Design review: a minibinder against a bacterial peptidoglycan DD-metalloendopeptidase family protein

Target sequence, possibly one domain of the full protein: MPFACGQTWEGQTRTNHSPQNSVDLNRADDLGDTVVASAAGRVTTVTNLGSTSYGRYVVIDHGSGWTTLYAHLNSWSVSVGQQVAQGQAIGTVGSTGGSTGPHLHFEERLNGSAQRIVWNGAQILYFGTRSYTSANRCGSGTVTGVVDTNGANLNVRAGPGTSYAIVGSRADGATVTIQCQTYGETITGTRGTSRIWNRIGSGQFIPDAYTYTGSDGLVAPLCP

Starting binder, 64 residues: MKYEDYSEEERKKAFDEAKKIIGKLLGVENPSSYEVMNILHEKGYSIEEWLKLQEEKVKEIASK

Structure prediction before any mutation:
């Protein structure tokens, strides 16, 4: 879902829609609201069609022929060729193009063909209006990693580097909650070489180089 | 039976009928998705009222 975790939006699927499988997303006072990437990928399109059709829109390539399209945008915060993480801000809700008022037009495409939209393993309702609550990158305890140190304890640091004070430790195999991620000291560990550090609590950081997340890149929002 | 448990053809007809009712309330012959959803935010209709309308229409269609 192309909105931050926990946001509730009304989604309308229409019998006479172009394309029919797309969804229109709306909520109170939504003009200028942040639009996020529904999945990680590479931005392939940033285009303004003016007062017609999609208006200002973005397309993100997710691999294996899958793309997502985000239309009627008020603004963009990405460029063609840019890599984005799931949940990364890409623009804002607008009323550009062939739109009668603020909303997001959203498509999921396979090989350029609009597909029935699936969020959290379930197809959305066709046809009608329904509320949907985003589970996109729910950072409050929903992103986890596993400490991987080949048996040793992993030091917990007060900041994103070994120059910061040790404030605790975690055992090999411990599950941690990743609240956000930041760039810091480059560490080579069991998971490879990385400058990503995971915040697991207030003033508590561990290197991603020792953290199994199923990904070599960002899996949580950047720390504020 | 919940709205989603009816056939897609029944839901298509139900959506189109519900849309006509909203068009009447707004004075618009063929309301856009924004115009339909705006009743929830500008006209004081709840999502529960919209879901009931959709459910009422699909039950009427299924009973024919």
């Amino acid at each position: 879902m192309p909105f931050a975790c926990g946001q509730t939006w009304e989604g309308q699927t229409r019998t006479n829609h172009s394309p029919q499988n797309s969804v229109d997303l709306n909520r109170a006072d939504d003009l200028g609201d942040t639009v996020v990437a529904s999945a990680a990928g590479r931005v392939t399109t940033v285009t303004n069609l003016g007062s017609t059709s999609y208006g200002r829109y973005v397309v993100i390539d997710h691999g294996s022929g899958w793309t997502t399209l985000y239309a009627h945008l008020n603004s963009w915060s990405v460029s063609v060729g840019q890599q984005v993480a799931q949940g990364q801000a890409i623009g804002t809700v607008g009323s550009t193009g062939g739109s009668t008022g603020p909303h997001l037009h959203f498509e999921e495409r396979l090989n350029g063909s609009a597909q029935r939209i699936v969020w959290n393993g379930a197809q959305i309702l066709y046809f009608g209006t329904r509320s949907y609550t985003s589970a996109n990158r729910c950072g409050s305890g929903t992103v986890t990693g596993v400490v991987d140190t080949n048996g040793a304890n992993l030091n917990v640091r007060a900041g994103p580097g070994t120059s910061y004070a040790i404030v605790g430790s975690r055992a090999d195999g411990a599950t941690v909650t990743i609240q956000c991620q930041t760039y810091g000291e480059t560490i080579t560990g069991t998971r490879g070489t990385s400058r990503i550090w995971n915040r697991i609590g207030s003033g508590q950081f561990i290197p991603d180089a020792y953290t199994y997340t199923g990904s070599d890149g960002l899996v949580a929002p950047l720390c504020p | 039976m919940k709205y989603e448990d009816y056939s897609e053809e029944e839901r298509k007809k139900a959506f189109d009928e519900a849309k006509k009712i909203i068009g009447k309330l707004l004075g618009v012959e063929n309301p856009s998705s924004y115009e339909v959803m705006n009743i929830l935010h500008e006209k004081g209709y709840s999502i529960e009222e919209w879901l009931k309308l959709q459910e009422e229409k699909v039950k009427e269609i299924a009973s024919k």

The site combined target strands carrying E10, Q12, D24, N26 and G128 to R130 with loops carrying R14, R27, T100 to H103, R116 and L125 to F127. The binder's first helix lay against target F127, its second ran across Q12 and N26, and its third met T129. All structures and outcomes here were computed, and none was tested by experiment. Each step was made on the baseline, the best design up to that point.

Step 1 was K19L+H41Y, and my read of the prediction was a gain in affinity. In helix 1, binder K19 had sat near the like charge of target R14, whereas leucine made no steady contact. In helix 2, Y41 kept the histidine's hydrogen bond to target E10 and lay against N26, R27 and A28. Binder Y34 also gained hydrogen bonding to target T100, while S32 lost it. Less repulsion or the larger ring could explain the gain. Both substitutions were carried forward.

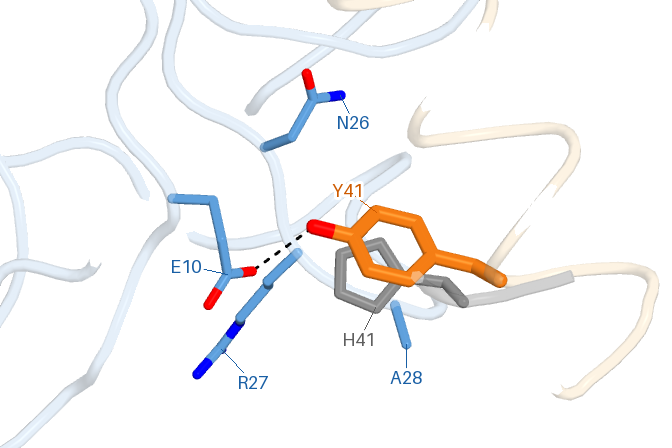
H41Y with target E10, N26, R27 and A28, showing the old side chain in gray, the new in orange and target residues in blue. Dashes in these pictures mark polar contacts in a single prediction; a bond that most other predictions lack is treated as absent in the text.

With E8D+L51K in step 2, the binder was predicted to bind far less readily. In the baseline, E8 in helix 1 formed a salt bridge with target R116 and touched F127, while L51 in helix 3 rested on target T129. The variant could not be placed reliably, so it offered no contacts to explain the loss, and it was dropped.

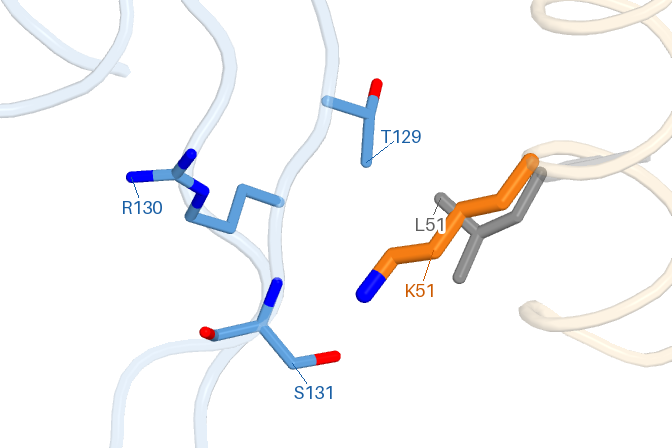
L51K laid onto the earlier design's pose, near target T129, R130 and S131.

In step 3, W50F+L51K had a roughly neutral influence on predicted binding. Binder F50 still leaned on target T129 but lacked the ring nitrogen that let tryptophan hydrogen-bond to it. K51 exchanged packing against target T129 for a salt bridge with E10 and a hydrogen bond to S131, while binder Y41 lost its bond to E10. Gains and losses may have cancelled, and the baseline stayed.

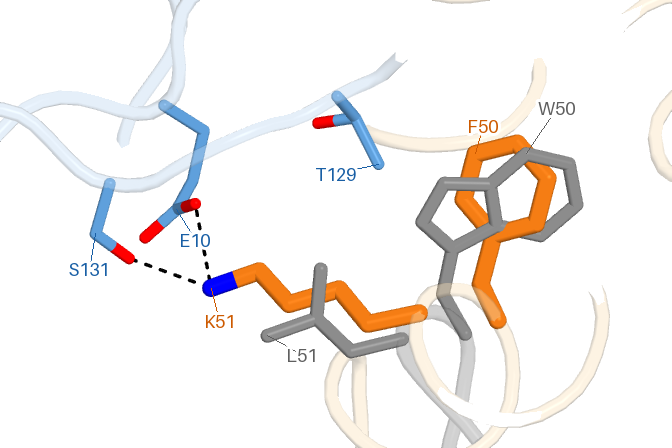
W50F+L51K with target E10, T129 and S131.

My read on step 4, E8D+S32E, was a predicted gain in affinity. The shorter D8 kept both the salt bridge to target R116 and the contact with F127. In the loop before helix 2, binder S32 had only grazed target R14, and glutamate now formed a salt bridge with it. That pairing seemed the likeliest benefit, although it was not isolated and binder R11, F15 and Q54 also gained contacts. Both substitutions joined the baseline. Since E8D and L51K had now each been tolerated in other company, the loss in step 2 may have depended on their combination.

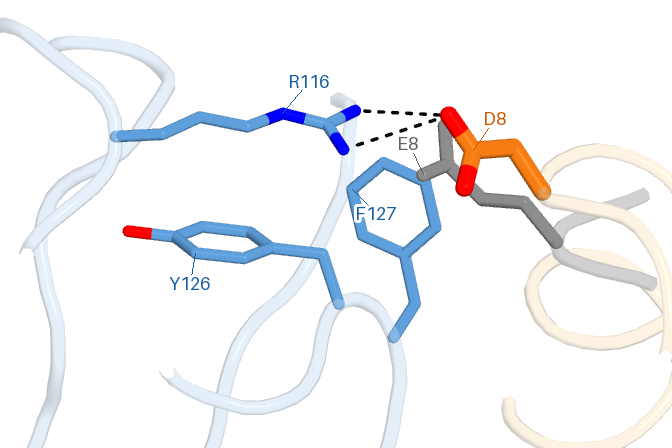
E8D with target R116, Y126 and F127.

After F15L+M37R in step 5, the binder was expected to bind much less readily. Binder F15 in helix 1 had covered target Q12, R14, F127 and G128, and leucine no longer reached Q12. R37 in helix 2 also gave up the methionine's contact with Q12, though it made a salt bridge with target E10. Covering this strand may have mattered more than adding a charge pair. Neither substitution was kept.

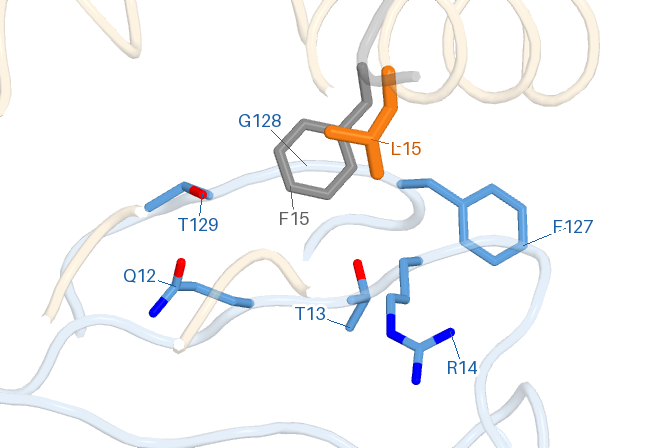
F15L with target Q12, R14, F127 and G128.

Step 6, D8F+E32H, strongly disfavored predicted binding. Binder F8 lay against target R116 and F127, and H32 hydrogen-bonded to target R14, but the salt bridges were gone. Contact with these arginines apparently could not replace an opposing charge, though each position's share was unknown. The baseline held.

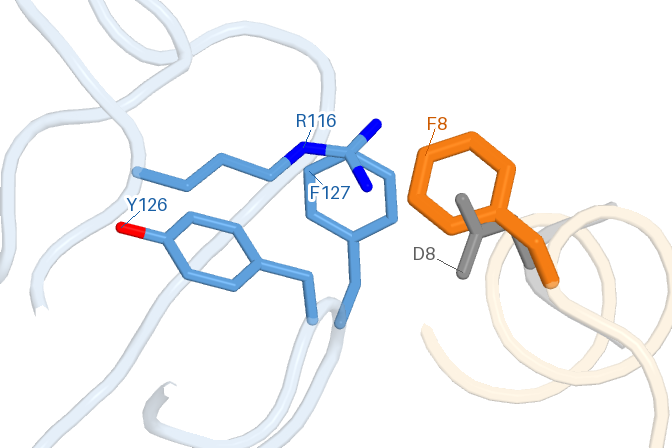
D8F with target R116, Y126 and F127.

For step 7, R11V+S33Q, I read the prediction as a large loss in affinity. Binder R11 in helix 1 had hydrogen-bonded to the backbone of target Y126, which a valine side chain cannot do, and V11 touched F127 instead. Q33 in helix 2 stayed on target Q12 and added hydrogen bonds to T129 and the T13 backbone. Meanwhile binder Y3 lost its bond to the target F127 backbone, and E4 its salt bridge with R130. Loosening along this stretch probably outweighed the new bonds, and the pair was set aside.

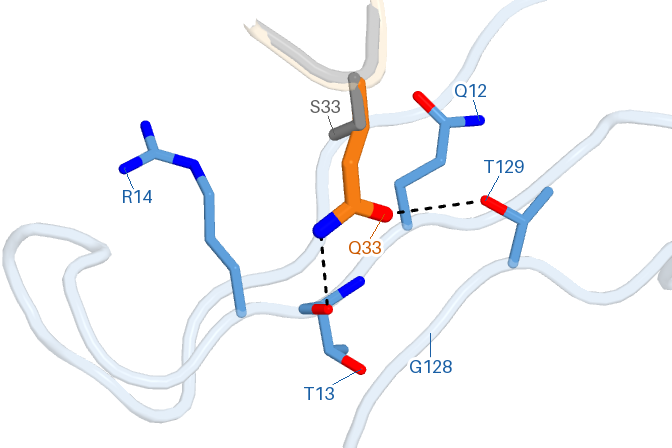
S33Q with target Q12, T13 and T129.

Carrying D8M+K12L in step 8, the binder was modelled as binding far less readily. Methionine removed the charge facing target R116, and leucine replaced a helix 1 lysine that had lain along target T15 and F127. No dependable arrangement of the complex emerged, so the missing charge was only a possible cause. The baseline was unchanged.

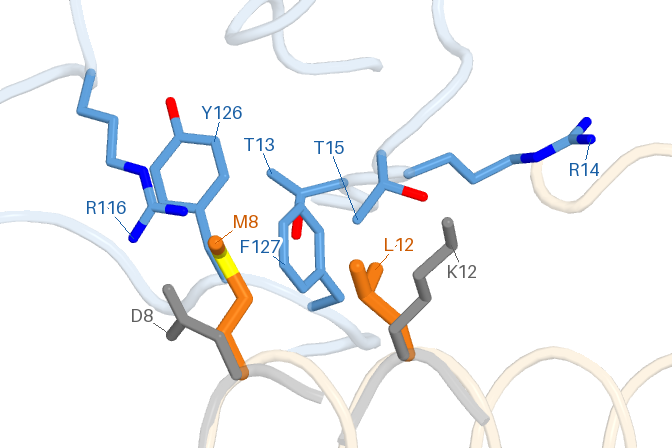
D8M+K12L laid onto the earlier design's pose, near target T15, R116 and F127.

In step 9, E4M+Y34G weighed heavily against predicted binding. E4, in the binder's opening loop, had paired with target R130. Binder Y34 had hydrogen-bonded to target T100 and nestled against T100, G101 and H103. Glycine removes that whole side chain and tends to destabilize helices, so either substitution could have been costly. The variant's placement was too uncertain to say more, and it was discarded.

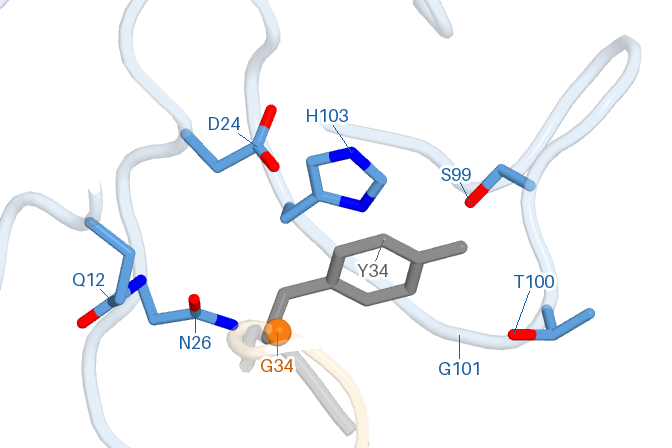
Y34G laid onto the earlier design's pose, near target T100, G101 and H103.

My read on step 10, E4V+E35L, was a steep fall in predicted affinity. Nonpolar side chains could preserve neither binder E4's salt bridge with target R130 nor the hydrogen bond from E35, in helix 2, to target T100. Without a trustworthy model of the complex, that explanation remained an inference. Neither was retained.

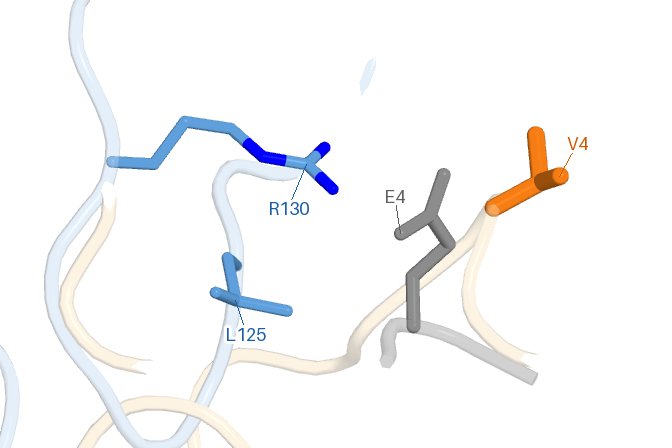
E4V laid onto the earlier design's pose, near target L125 and R130.

With K12R+F15W in step 11, the binder was predicted to bind much less readily. Binder K12 and F15, a helical turn apart, had both rested on target F127. The substitutions preserved charge and aromatic character but added bulk, which may have crowded this patch. No reliable binding position was found to check that idea, and the baseline stood.

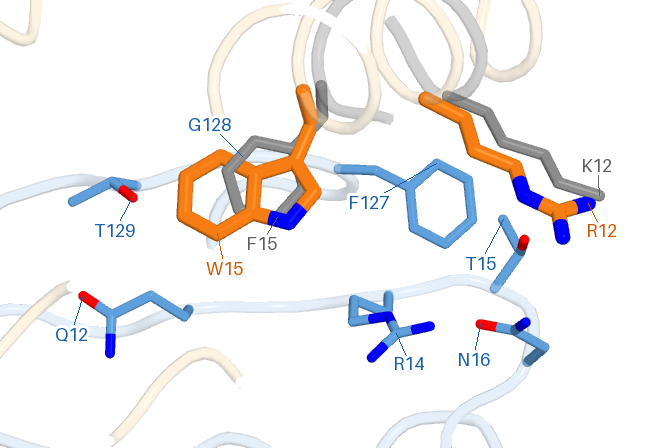
K12R+F15W laid onto the earlier design's pose, near target Q12, R14, T15 and F127.

Step 12, Y34F+Y41W, disfavored predicted binding, though less severely. Lacking the hydroxyl, binder F34 lost its hold on target T100 and lay against D24, N26, G101 and H103. W41 still covered target N26 to A28 but no longer hydrogen-bonded to E10 or the N26 backbone. The rings seemed to preserve much of the fit, with one or both hydroxyls adding to it. The tyrosines stayed.

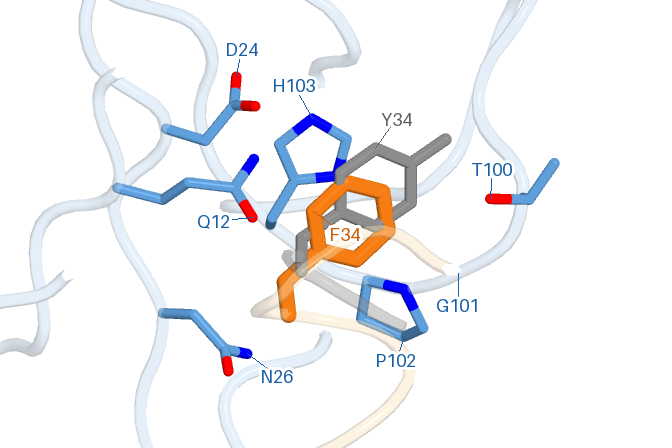
Y34F with target D24, N26, T100, G101 and H103.

I read step 13, R11I+Y41N, as a large loss in computed affinity. Isoleucine could not supply binder R11's hydrogen bond to the target Y126 backbone, and asparagine offered far less surface than Y41 to target N26, R27 and A28. Both were plausible causes, but the variant had no well-defined placement and was not kept.

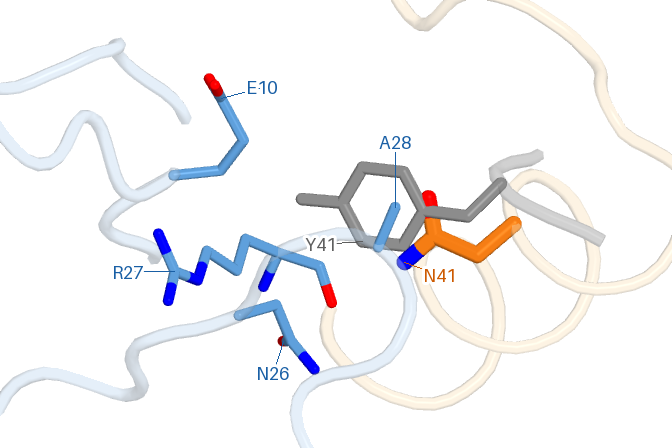
Y41N with target E10, N26, R27 and A28.

After E4N+M37E in step 14, the binder was expected to bind far less readily. Binder N4 only brushed target L125 and R130, without the salt bridge. E37 hydrogen-bonded to target N26, but gave up methionine's packing across E10, Q12 and N26 and put a negative charge beside E10. Repulsion may have contributed, although the loss with arginine in step 5 suggested that packing mattered too. The baseline remained.

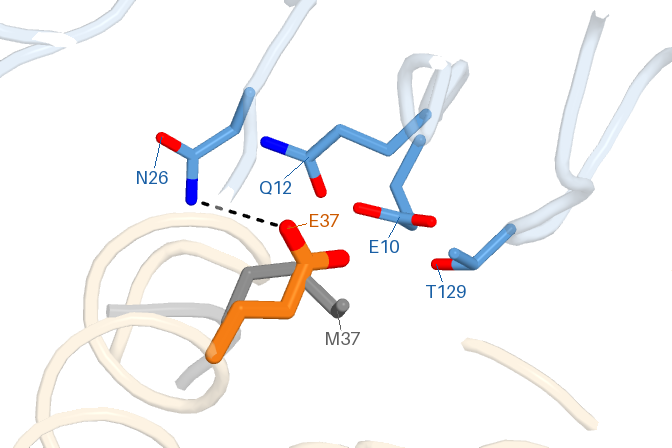
M37E with target E10, Q12, N26 and T129.

In step 15, D8N+E32D strongly disfavored modelled binding. Asparagine kept binder D8's size but removed the charge facing target R116, while aspartate kept E32's charge but shortened its reach toward target R14. Either charge or reach may have been decisive, but the complex was too uncertain to show which. The pair was dropped.

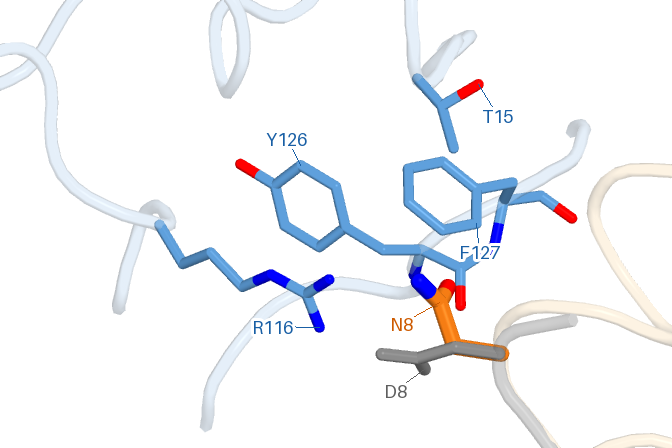
D8N laid onto the earlier design's pose, near target R116, Y126 and F127.

My read on step 16, R11A+Y41Q, was a large predicted loss in affinity. Binder A11 touched target F127 but lacked arginine's bond to the Y126 backbone. Q41 still met target R27 and A28 but lost tyrosine's hydrogen bonds to E10 and the N26 backbone. Those missing bonds probably contributed, and neither substitution was kept.

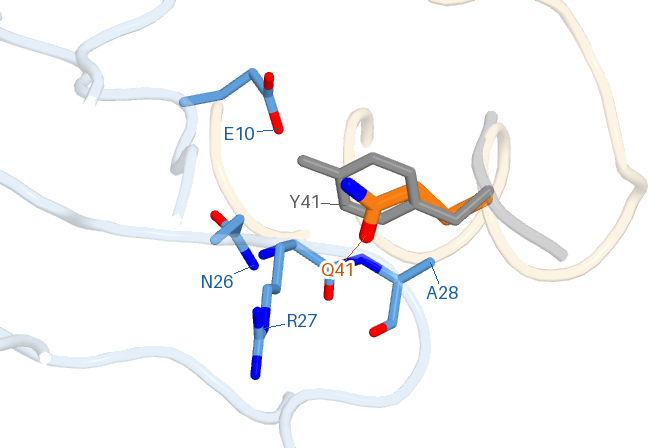
Y41Q with target E10, N26, R27 and A28.

The best design came from step 4 and carried E8D+K19L+S32E+H41Y. It was predicted to bind far better than the start, with a confidently modelled interface.

Final binder: MKYEDYSDEERKKAFDEALKIIGKLLGVENPESYEVMNILYEKGYSIEEWLKLQEEKVKEIASK

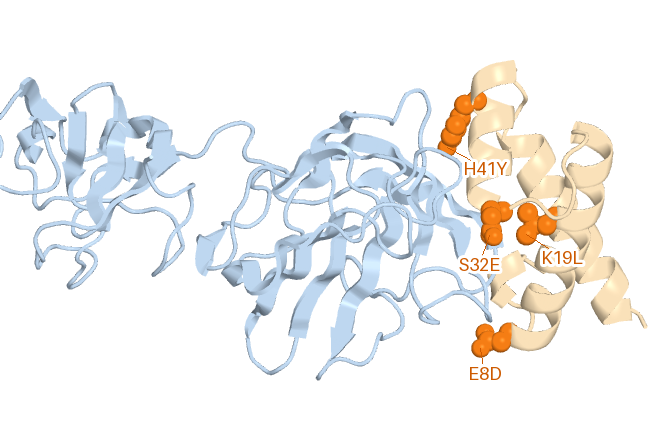
The final complex, with the target in pale blue, the binder in pale orange and the side chains that differ from the start as orange spheres.

Because substitutions came in pairs, preferences at single positions remained inferences. The predictions favored acidic binder residues facing the target's arginines: E4 at R130, D8 or E8 at R116, and E32 at R14, with a neutral residue at nearby binder position 19. They favored binder R11 against the target Y126 backbone, K12 and F15 over F127, and uncharged M37 across E10, Q12 and N26. Tyrosine suited binder positions 34 and 41, offering both a ring and a hydroxyl to the target's T100 loop and its E10 and N26 patch. The predictions argued against neutralizing those acids, shortening binder R11 or E32, resizing F15, putting a charge at position 37, or replacing the tyrosines, especially with nonaromatic side chains.